# Substitutions in a nanobody against a Methanobacterium DUF86 protein

The target is a DUF86 domain-containing protein from Methanobacterium: MTSNIFLDHILQSIDLIEDYTKDITKEEFLSTGFIHEPVIRRVKIIGESVKNMPCDFKDKYPEIPWETIANVRDVLESGDCDLDVVWETVKDEIPVLKTEILKINEVKITY

The starting binder is a nanobody of 121 residues: QVQLVESGGGLVQAGGSLRLSCAASGYISSIYLIGWFRQAPGKEREGVAAMFSDNGVELYADSVKGRFTISRDKGKNTVYLQMDSLKPEDTATYYCAAFVKLSDGTRYNQWGQGTQVTVSS

The predicted pose of the binder on its target:
Amino acid sequence: MTSNIFLDHILQSIDLIEDYTKDITKEEFLSTGFIHEPVIRRVKIIGESVKNMPCDFKDKYPEIPWETIANVRDVLESGDCDLDVVWETVKDEIPVLKTEILKINEVKITY
Amino acid sequence: QVQLVESGGGLVQAGGSLRLSCAASGYISSIYLIGWFRQAPGKEREGVAAMFSDNGVELYADSVKGRFTISRDKGKNTVYLQMDSLKPEDTATYYCAAFVKLSDGTRYNQWGQGTQVTVSS
Repeated sequence: MTSNIFLDHILQSIDLIEDYTKDITKEEFLSTGFIHEPVIRRVKIIGESVKNMPCDFKDKYPEIPWETIANVRDVLESGDCDLDVVWETVKDEIPVLKTEILKINEVKITY
Repeated sequence: QVQLVESGGGLVQAGGSLRLSCAASGYISSIYLIGWFRQAPGKEREGVAAMFSDNGVELYADSVKGRFTISRDKGKNTVYLQMDSLKPEDTATYYCAAFVKLSDGTRYNQWGQGTQVTVSS
């Protein structure tokens, strides 16, 4: 547990996304509702947490692509969900975010 | 090959409960995801719930989350779907399915015969 509740929500959601998508092919993800529905929910939580995080905290870590991650939530909220975009987020963006979040001193403690 | 046999379906009134069982046999060590799909007449088959074999992580469709629970026995040969707070829209044929990955990288899905669940109002 960190002093930043938004980081805690991001880390929990990353862990769940990893659990849900390990050993899953893209074809299985696209075609299987009990896989992609909870993944979509967790990506949205990550984006919401980034959007609601105080700007002064985000300014301390400019190497983290905060705006990119928040924008994925907006795309997913705008109507028809593009499962290819979700998959790309899971495979390309989430690992980068995890790596950068784990460098934050407040995170690497008792977790 | 993996073989799957479902049981536990039946007729129940709305608000009631049923427990489905899926007995797995054959090359069960090659199953990486096992779970339940359902199909109502005239509708597409949809995923309901599943469990990863290695770490037991559970997945649920939004329509059943909080009402259905997937579980397995200690031997991991039988997977259960506990269905509580049943609604008429849960009426369907329920299929057990296993996602299989063989050592040579071959992937396939194995399906059971299905068991009927009917929820009356």

The site spans helical target residues, including Asp19, Tyr20, Glu28, Phe34 and Glu37, and a loop bearing Lys22, Asp23, Ile24 and Thr25. Numbering is sequential along each chain and follows no antibody scheme. Every structure and binding effect described here is a computed prediction, not a measurement. The starting binder, which cannot be placed reliably on the target, is the first running best.

## Step 1: R107T

The R107T variant's predicted engagement with the target fades. Threonine shortens this CDR3 side chain and removes its charge, but neither version has a dependable pose, so no contact explains the decline.

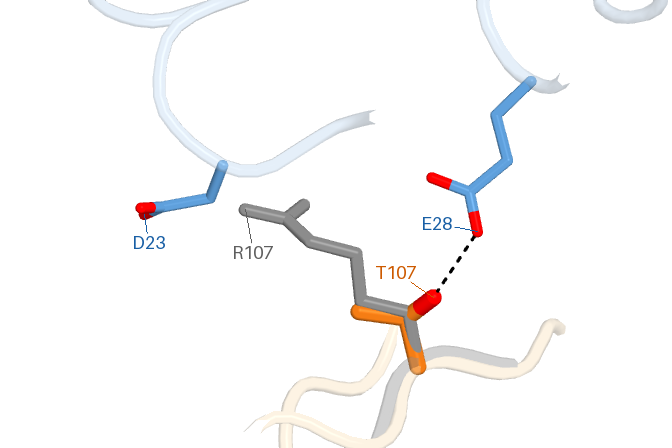
R107T near target Asp23 and Glu28, with the old binder laid onto the new pose; old side chains are gray, new ones orange and target residues blue. Only one of the repeated predictions is pictured each time, with dashes for its possible hydrogen bonds; the description keeps to bonds found in a majority of the models.

## Step 2: R107K

Taken on its own, R107K appears to disfavor predicted binding. Lysine keeps the positive charge, so charge alone seems not to replace arginine. The pose remains uncertain, and Arg107 stays.

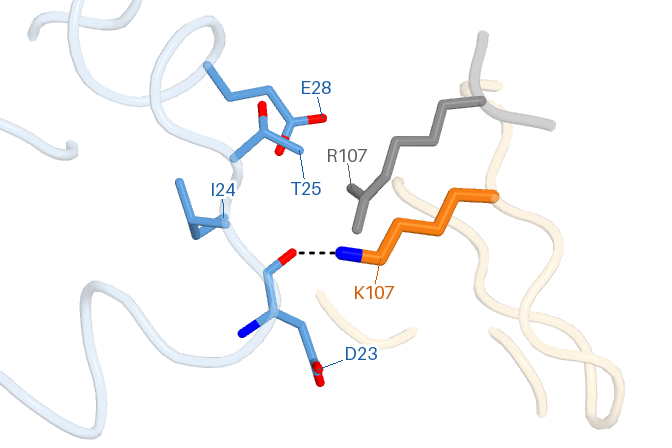
R107K with target Asp23, Ile24, Thr25 and Glu28.

## Step 3: Y32F

Where Y32F is made, predicted affinity climbs steeply. Removing one hydroxyl from CDR1 yields a well-defined pose, in which Phe32 only grazes target Asp23, Ile24 and Glu28. Such light contacts hardly account for the gain; perhaps the hydroxyl is difficult to accommodate in this arrangement. The variant becomes the running best.

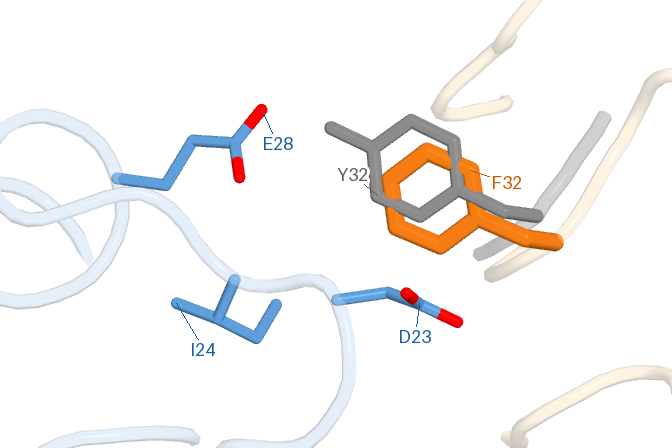
Y32F with target Asp23, Ile24 and Glu28.

## Step 4: F32Y and F52L

Together, F32Y and F52L greatly weaken modelled binding. Tyr32 leaves the phenylalanine's contacts to pack on target Asp19 and hydrogen-bond to its backbone. In CDR2, Phe52 rests against target Tyr20 and Ile24, whereas the smaller leucine just brushes Tyr20. Binder Phe99 also loses target Phe34, and Arg107 its salt bridge to Glu28. The cost cannot be divided between the substitutions, and neither is kept.

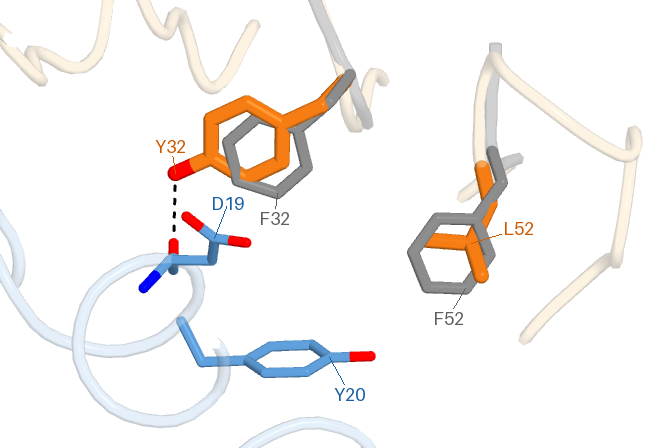
F32Y and F52L with target Asp19 and Tyr20, the old binder laid onto the new pose.

## Step 5: F32M

Predicted binding under F32M is severely impaired. Methionine is nonpolar but flexible, and the defined pose disappears with the ring. Since tyrosine also fares poorly, position 32 seems to need a rigid ring without a hydroxyl. Phe32 stays.

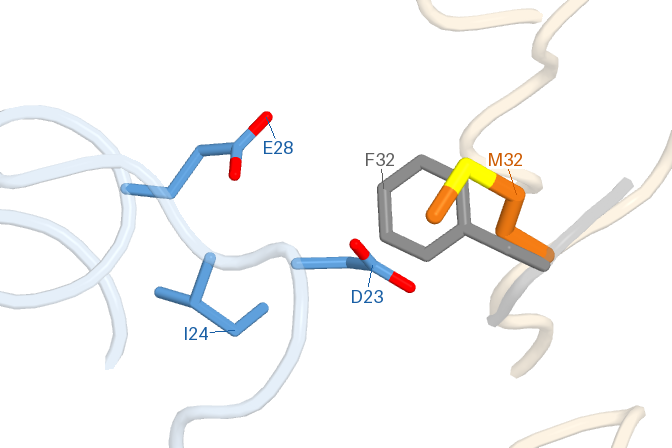
F32M laid onto the earlier pose, with target Asp23, Ile24 and Glu28.

## Step 6: R107L

For R107L, the computed verdict is detrimental. In the running best, Arg107 forms a salt bridge with target Glu28, hydrogen-bonds to the Asp23 backbone and lies against Thr25. Leucine can form neither polar bond, and packs on target Glu27 and Ser31 in a shifted pose. CDR1 gains some packing, but CDR2 loses its hold on target Tyr20 and Lys22. The arginine, which may help set the binder's orientation, is retained.

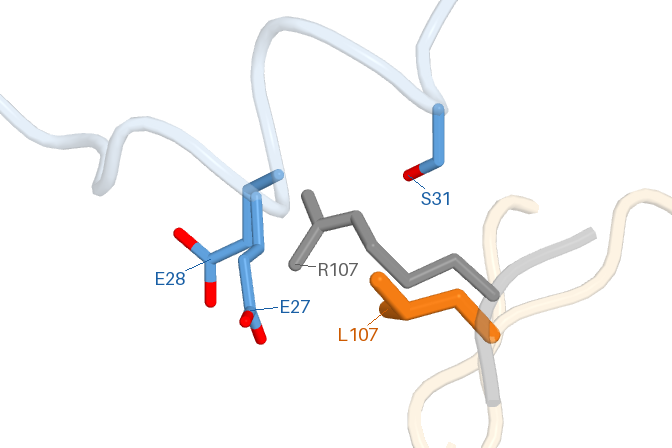
R107L with target Glu27, Glu28 and Ser31, the old binder laid onto the new pose.

## Step 7: V57F

The V57F variant's expected engagement with the target fades sharply. Val57 in CDR2 sits against target Asp19 and Tyr20, while the phenylalanine variant has no reliable pose. The ring may be too bulky for this spot on the helix, and valine stays.

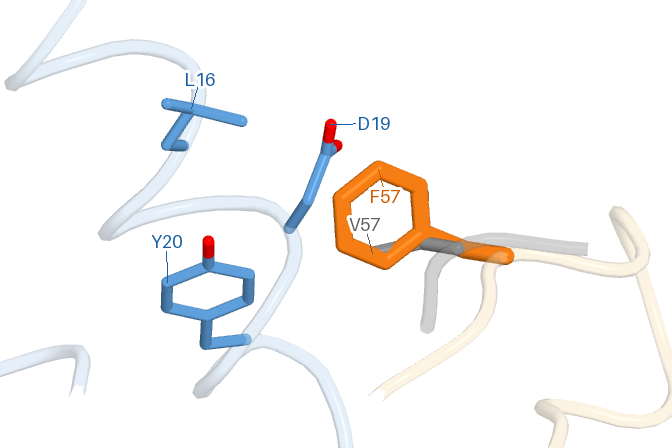
V57F with target Leu16, Asp19 and Tyr20.

## Step 8: L59M

By itself, L59M appears to disfavor computed binding. Both side chains pack from CDR2 onto target Tyr20 and Phe34, so the direct contacts do not explain the result. Elsewhere some packing is gained, but binder Phe52 leaves target Ile24, and Asp62 loses a backbone hydrogen bond to Glu37 along with the nearness of their like charges. Methionine is dropped.

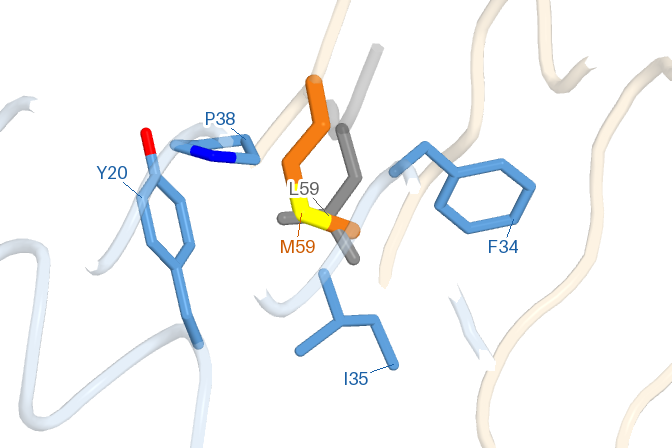
L59M with target Tyr20, Phe34, Ile35 and Pro38.

## Step 9: L59V and F99H

Where L59V and F99H are made, predicted affinity falls steeply. Leu59 and the CDR3 residue Phe99 both touch target Phe34, with Leu59 also on Tyr20 and Phe99 on Glu28. Shortening one and making the other polar leaves no trustworthy pose. Either could be responsible, and both are discarded.

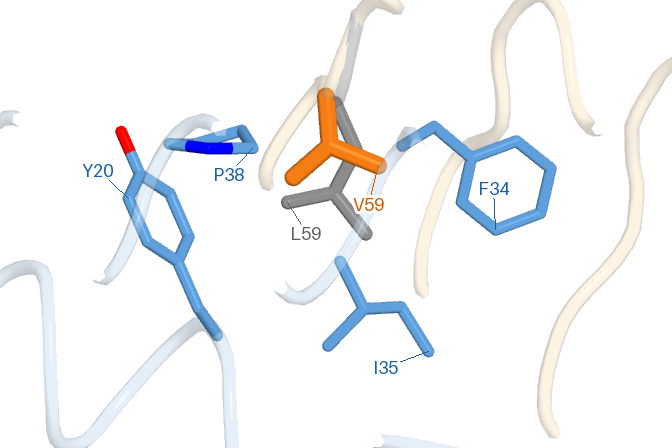
L59V laid onto the earlier pose, with target Tyr20, Phe34, Ile35 and Pro38.

## Step 10: D54S

D54S weakens predicted binding. Asp54 in CDR2 makes a salt bridge with target Lys22, which serine reduces to a hydrogen bond. Binder Asn55 gains a hydrogen bond to target Asp19, but the Phe52 contact with Ile24 and the Asp62 contacts with Glu37 lapse. A negative charge probably suits the lysine better, and Asp54 stays.

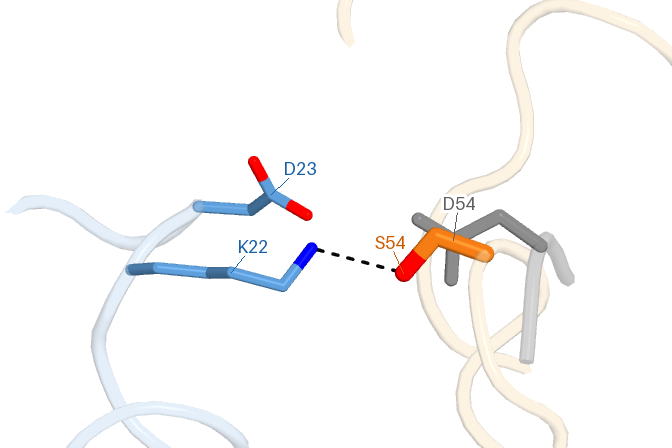
D54S with target Lys22 and Asp23.

## Step 11: F32Y and V57K

Modelled binding under F32Y and V57K is greatly impaired. The pair restores the hydroxyl at 32 and puts a long, charged chain where valine meets target Asp19 and Tyr20. No dependable pose remains. Tyr32 already accompanies that uncertainty in the starting binder, so little is learned about the lysine. Neither is kept.

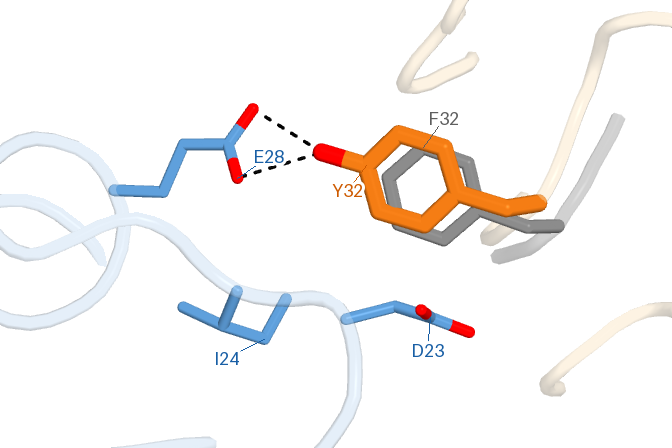
F32Y with target Asp23, Ile24 and Glu28.

## Step 12: L59Y and F99N

For L59Y with F99N, the computed verdict is strongly detrimental. Tyrosine adds bulk beside target Tyr20 and Phe34, asparagine removes the ring that meets Glu28 and Phe34, and the binder can no longer be placed reliably. Crowding and lost packing are both plausible causes. The running best is unchanged.

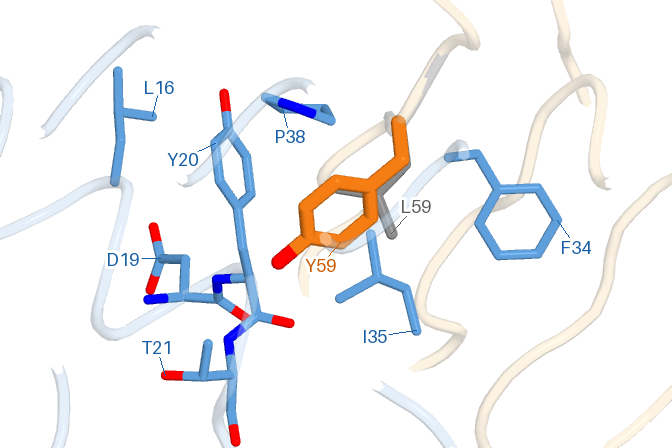
L59Y laid onto the earlier pose, with target Leu16, Asp19, Tyr20, Thr21, Phe34, Ile35 and Pro38.

## Step 13: R107A

The R107A variant's predicted engagement with the target drops sharply. A methyl group cannot reproduce arginine's bonds to target Glu28 and the Asp23 backbone, and the pose becomes uncertain. Threonine, lysine and leucine also fall short, which suggests that reach, charge and multiple hydrogen-bond donors matter together. Arg107 stays.

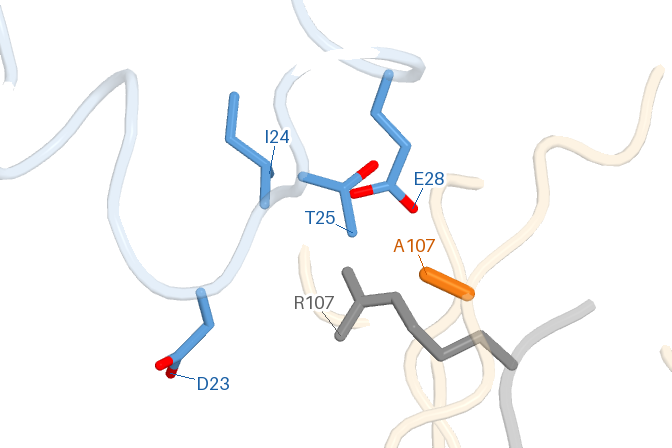
R107A with target Asp23, Ile24, Thr25 and Glu28.

## Step 14: L59S

Taken on its own, L59S appears to favor predicted binding. Serine still touches target Tyr20, but exchanges leucine's packing on Phe34 for a hydrogen bond to that residue's backbone. Binder Leu33 now packs on Phe34 and Asn55 bonds to target Asp19, while Phe52 loses Ile24 and Phe99 loses Phe34. A small hydrogen-bonding side chain seems to suit this position better than leucine or methionine. Ser59 joins Phe32 in the running best.

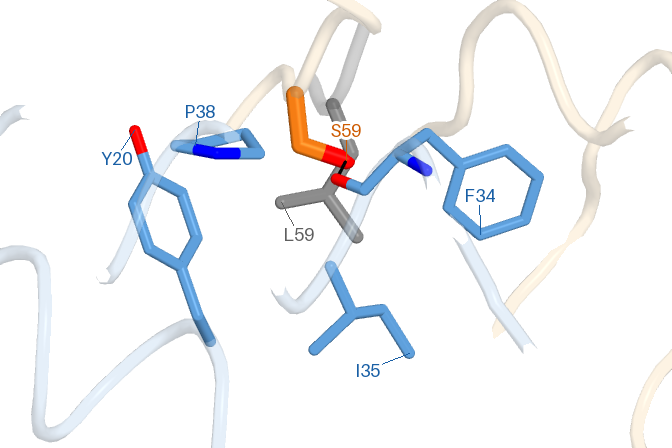
L59S with target Tyr20, Phe34, Ile35 and Pro38.

## Step 15: F52R and S53I

Where F52R and S53I are made, expected affinity climbs. Phe52 packs on target Tyr20, whereas Arg52 forms a salt bridge with Asp23, lies along Lys22 and hydrogen-bonds to its backbone, despite their like charges. Neither residue at CDR2 position 53 makes lasting target contact.

Binder Asp54 no longer sits near the like-charged Asp23, framework Gly47 gains a backbone hydrogen bond with target Phe34, and Phe99 reaches Ile24. The contacts point toward the arginine, but no variant separates it from Ile53. Both enter the running best.

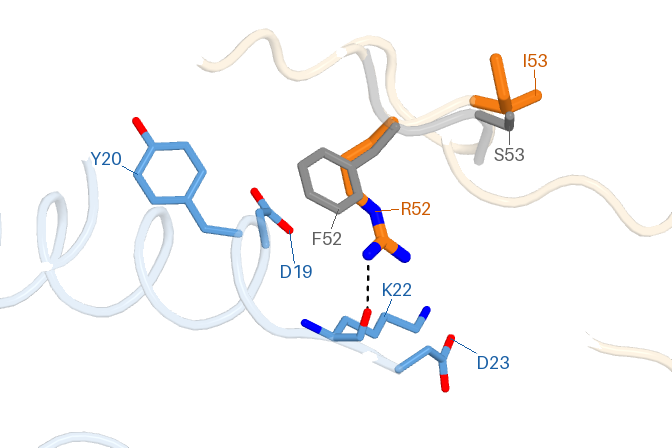
F52R and S53I with target Asp19, Tyr20, Lys22 and Asp23.

## Step 16: D54L and V57N

Combining D54L and V57N greatly weakens computed binding. Leu54 gives up the salt bridge to target Lys22 and finds no stable partner. Asn57 hydrogen-bonds to target Asp19 and still packs on it, but loses Tyr20. Binder Arg52 gains a bond to the Asp19 backbone and moves away from the Lys22 charge, yet forfeits its Asp23 salt bridge. The new hydrogen bonds apparently cannot offset these losses, though neither substitution is isolated. Both are dropped.

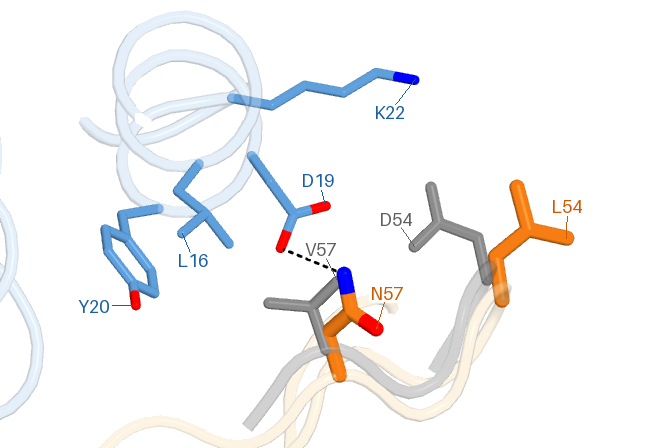
V57N and D54L with target Leu16, Asp19, Tyr20 and Lys22.

## Step 17: I28T

Predicted binding under I28T is essentially preserved. This CDR1 position has no persistent target contact with either side chain, which probably explains why added polarity matters little. The running best keeps Ile28.

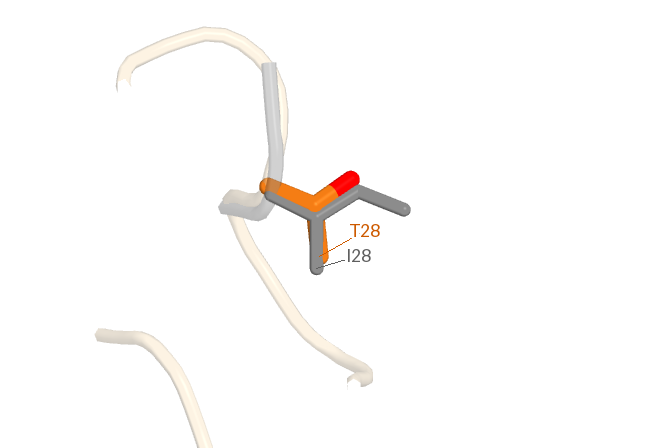
I28T, with no target residue close enough to draw.

## Step 18: S30G

For S30G, the computed verdict is inconsequential. Glycine removes a side chain from CDR1, but like serine it has no steady partner on the target. The running best keeps Ser30.

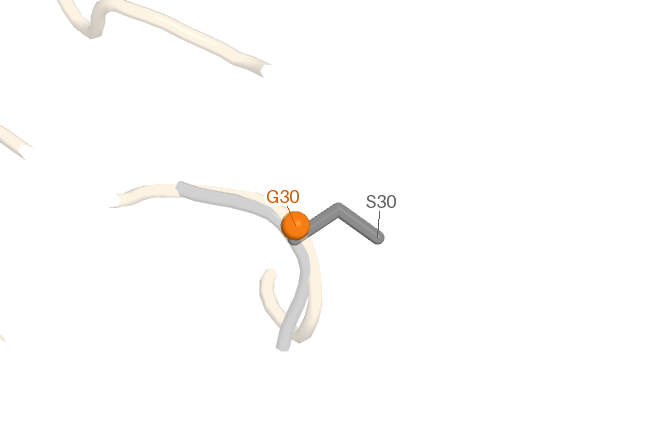
S30G, with no target residue close enough to draw.

## The resulting design

The overall best carries Y32F, F52R, S53I and L59S. It has a confidently modelled interface and is predicted to bind far better than the starting binder.

Its sequence is: QVQLVESGGGLVQAGGSLRLSCAASGYISSIFLIGWFRQAPGKEREGVAAMRIDNGVESYADSVKGRFTISRDKGKNTVYLQMDSLKPEDTATYYCAAFVKLSDGTRYNQWGQGTQVTVSS

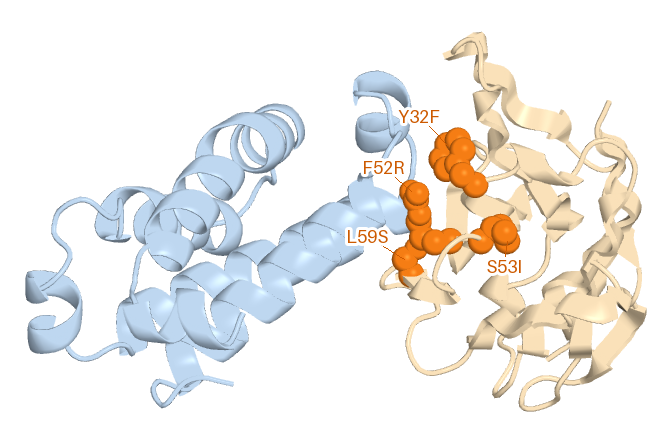
The whole final complex, with the target pale blue, the binder pale orange and side chains that differ from the start as orange spheres.

## What this target wants from a binder

The predictions favor complementary charges around the target's Lys22 to Glu28 stretch. Binder Arg107 pairs with Glu28, Asp54 with Lys22, and Arg52 and Lys101 with Asp23. The evidence is strongest for Arg107 and Asp54, since Arg52 is tested only alongside Ile53 and Lys101 is never varied. Binder position 32, beside this loop, favors phenylalanine over tyrosine or methionine, and Phe99 packs on target Ile24 and Glu28.

Against target Tyr20, the models favor compact side chains: valine at binder position 57, and serine at 59, where it also bonds to the Phe34 backbone. Target Phe34 is further held by binder Leu33, Phe37 and Ala50 and by the Gly47 backbone, all untested by substitution.

The predictions argue against replacing Arg107, neutralizing Asp54, or placing phenylalanine at 57 or methionine at 59. Polar replacements for Phe99 also fare badly, though they are seen only alongside changes at 59. The substitutions tried at 28 and 30, away from the interface, are predicted to make little difference.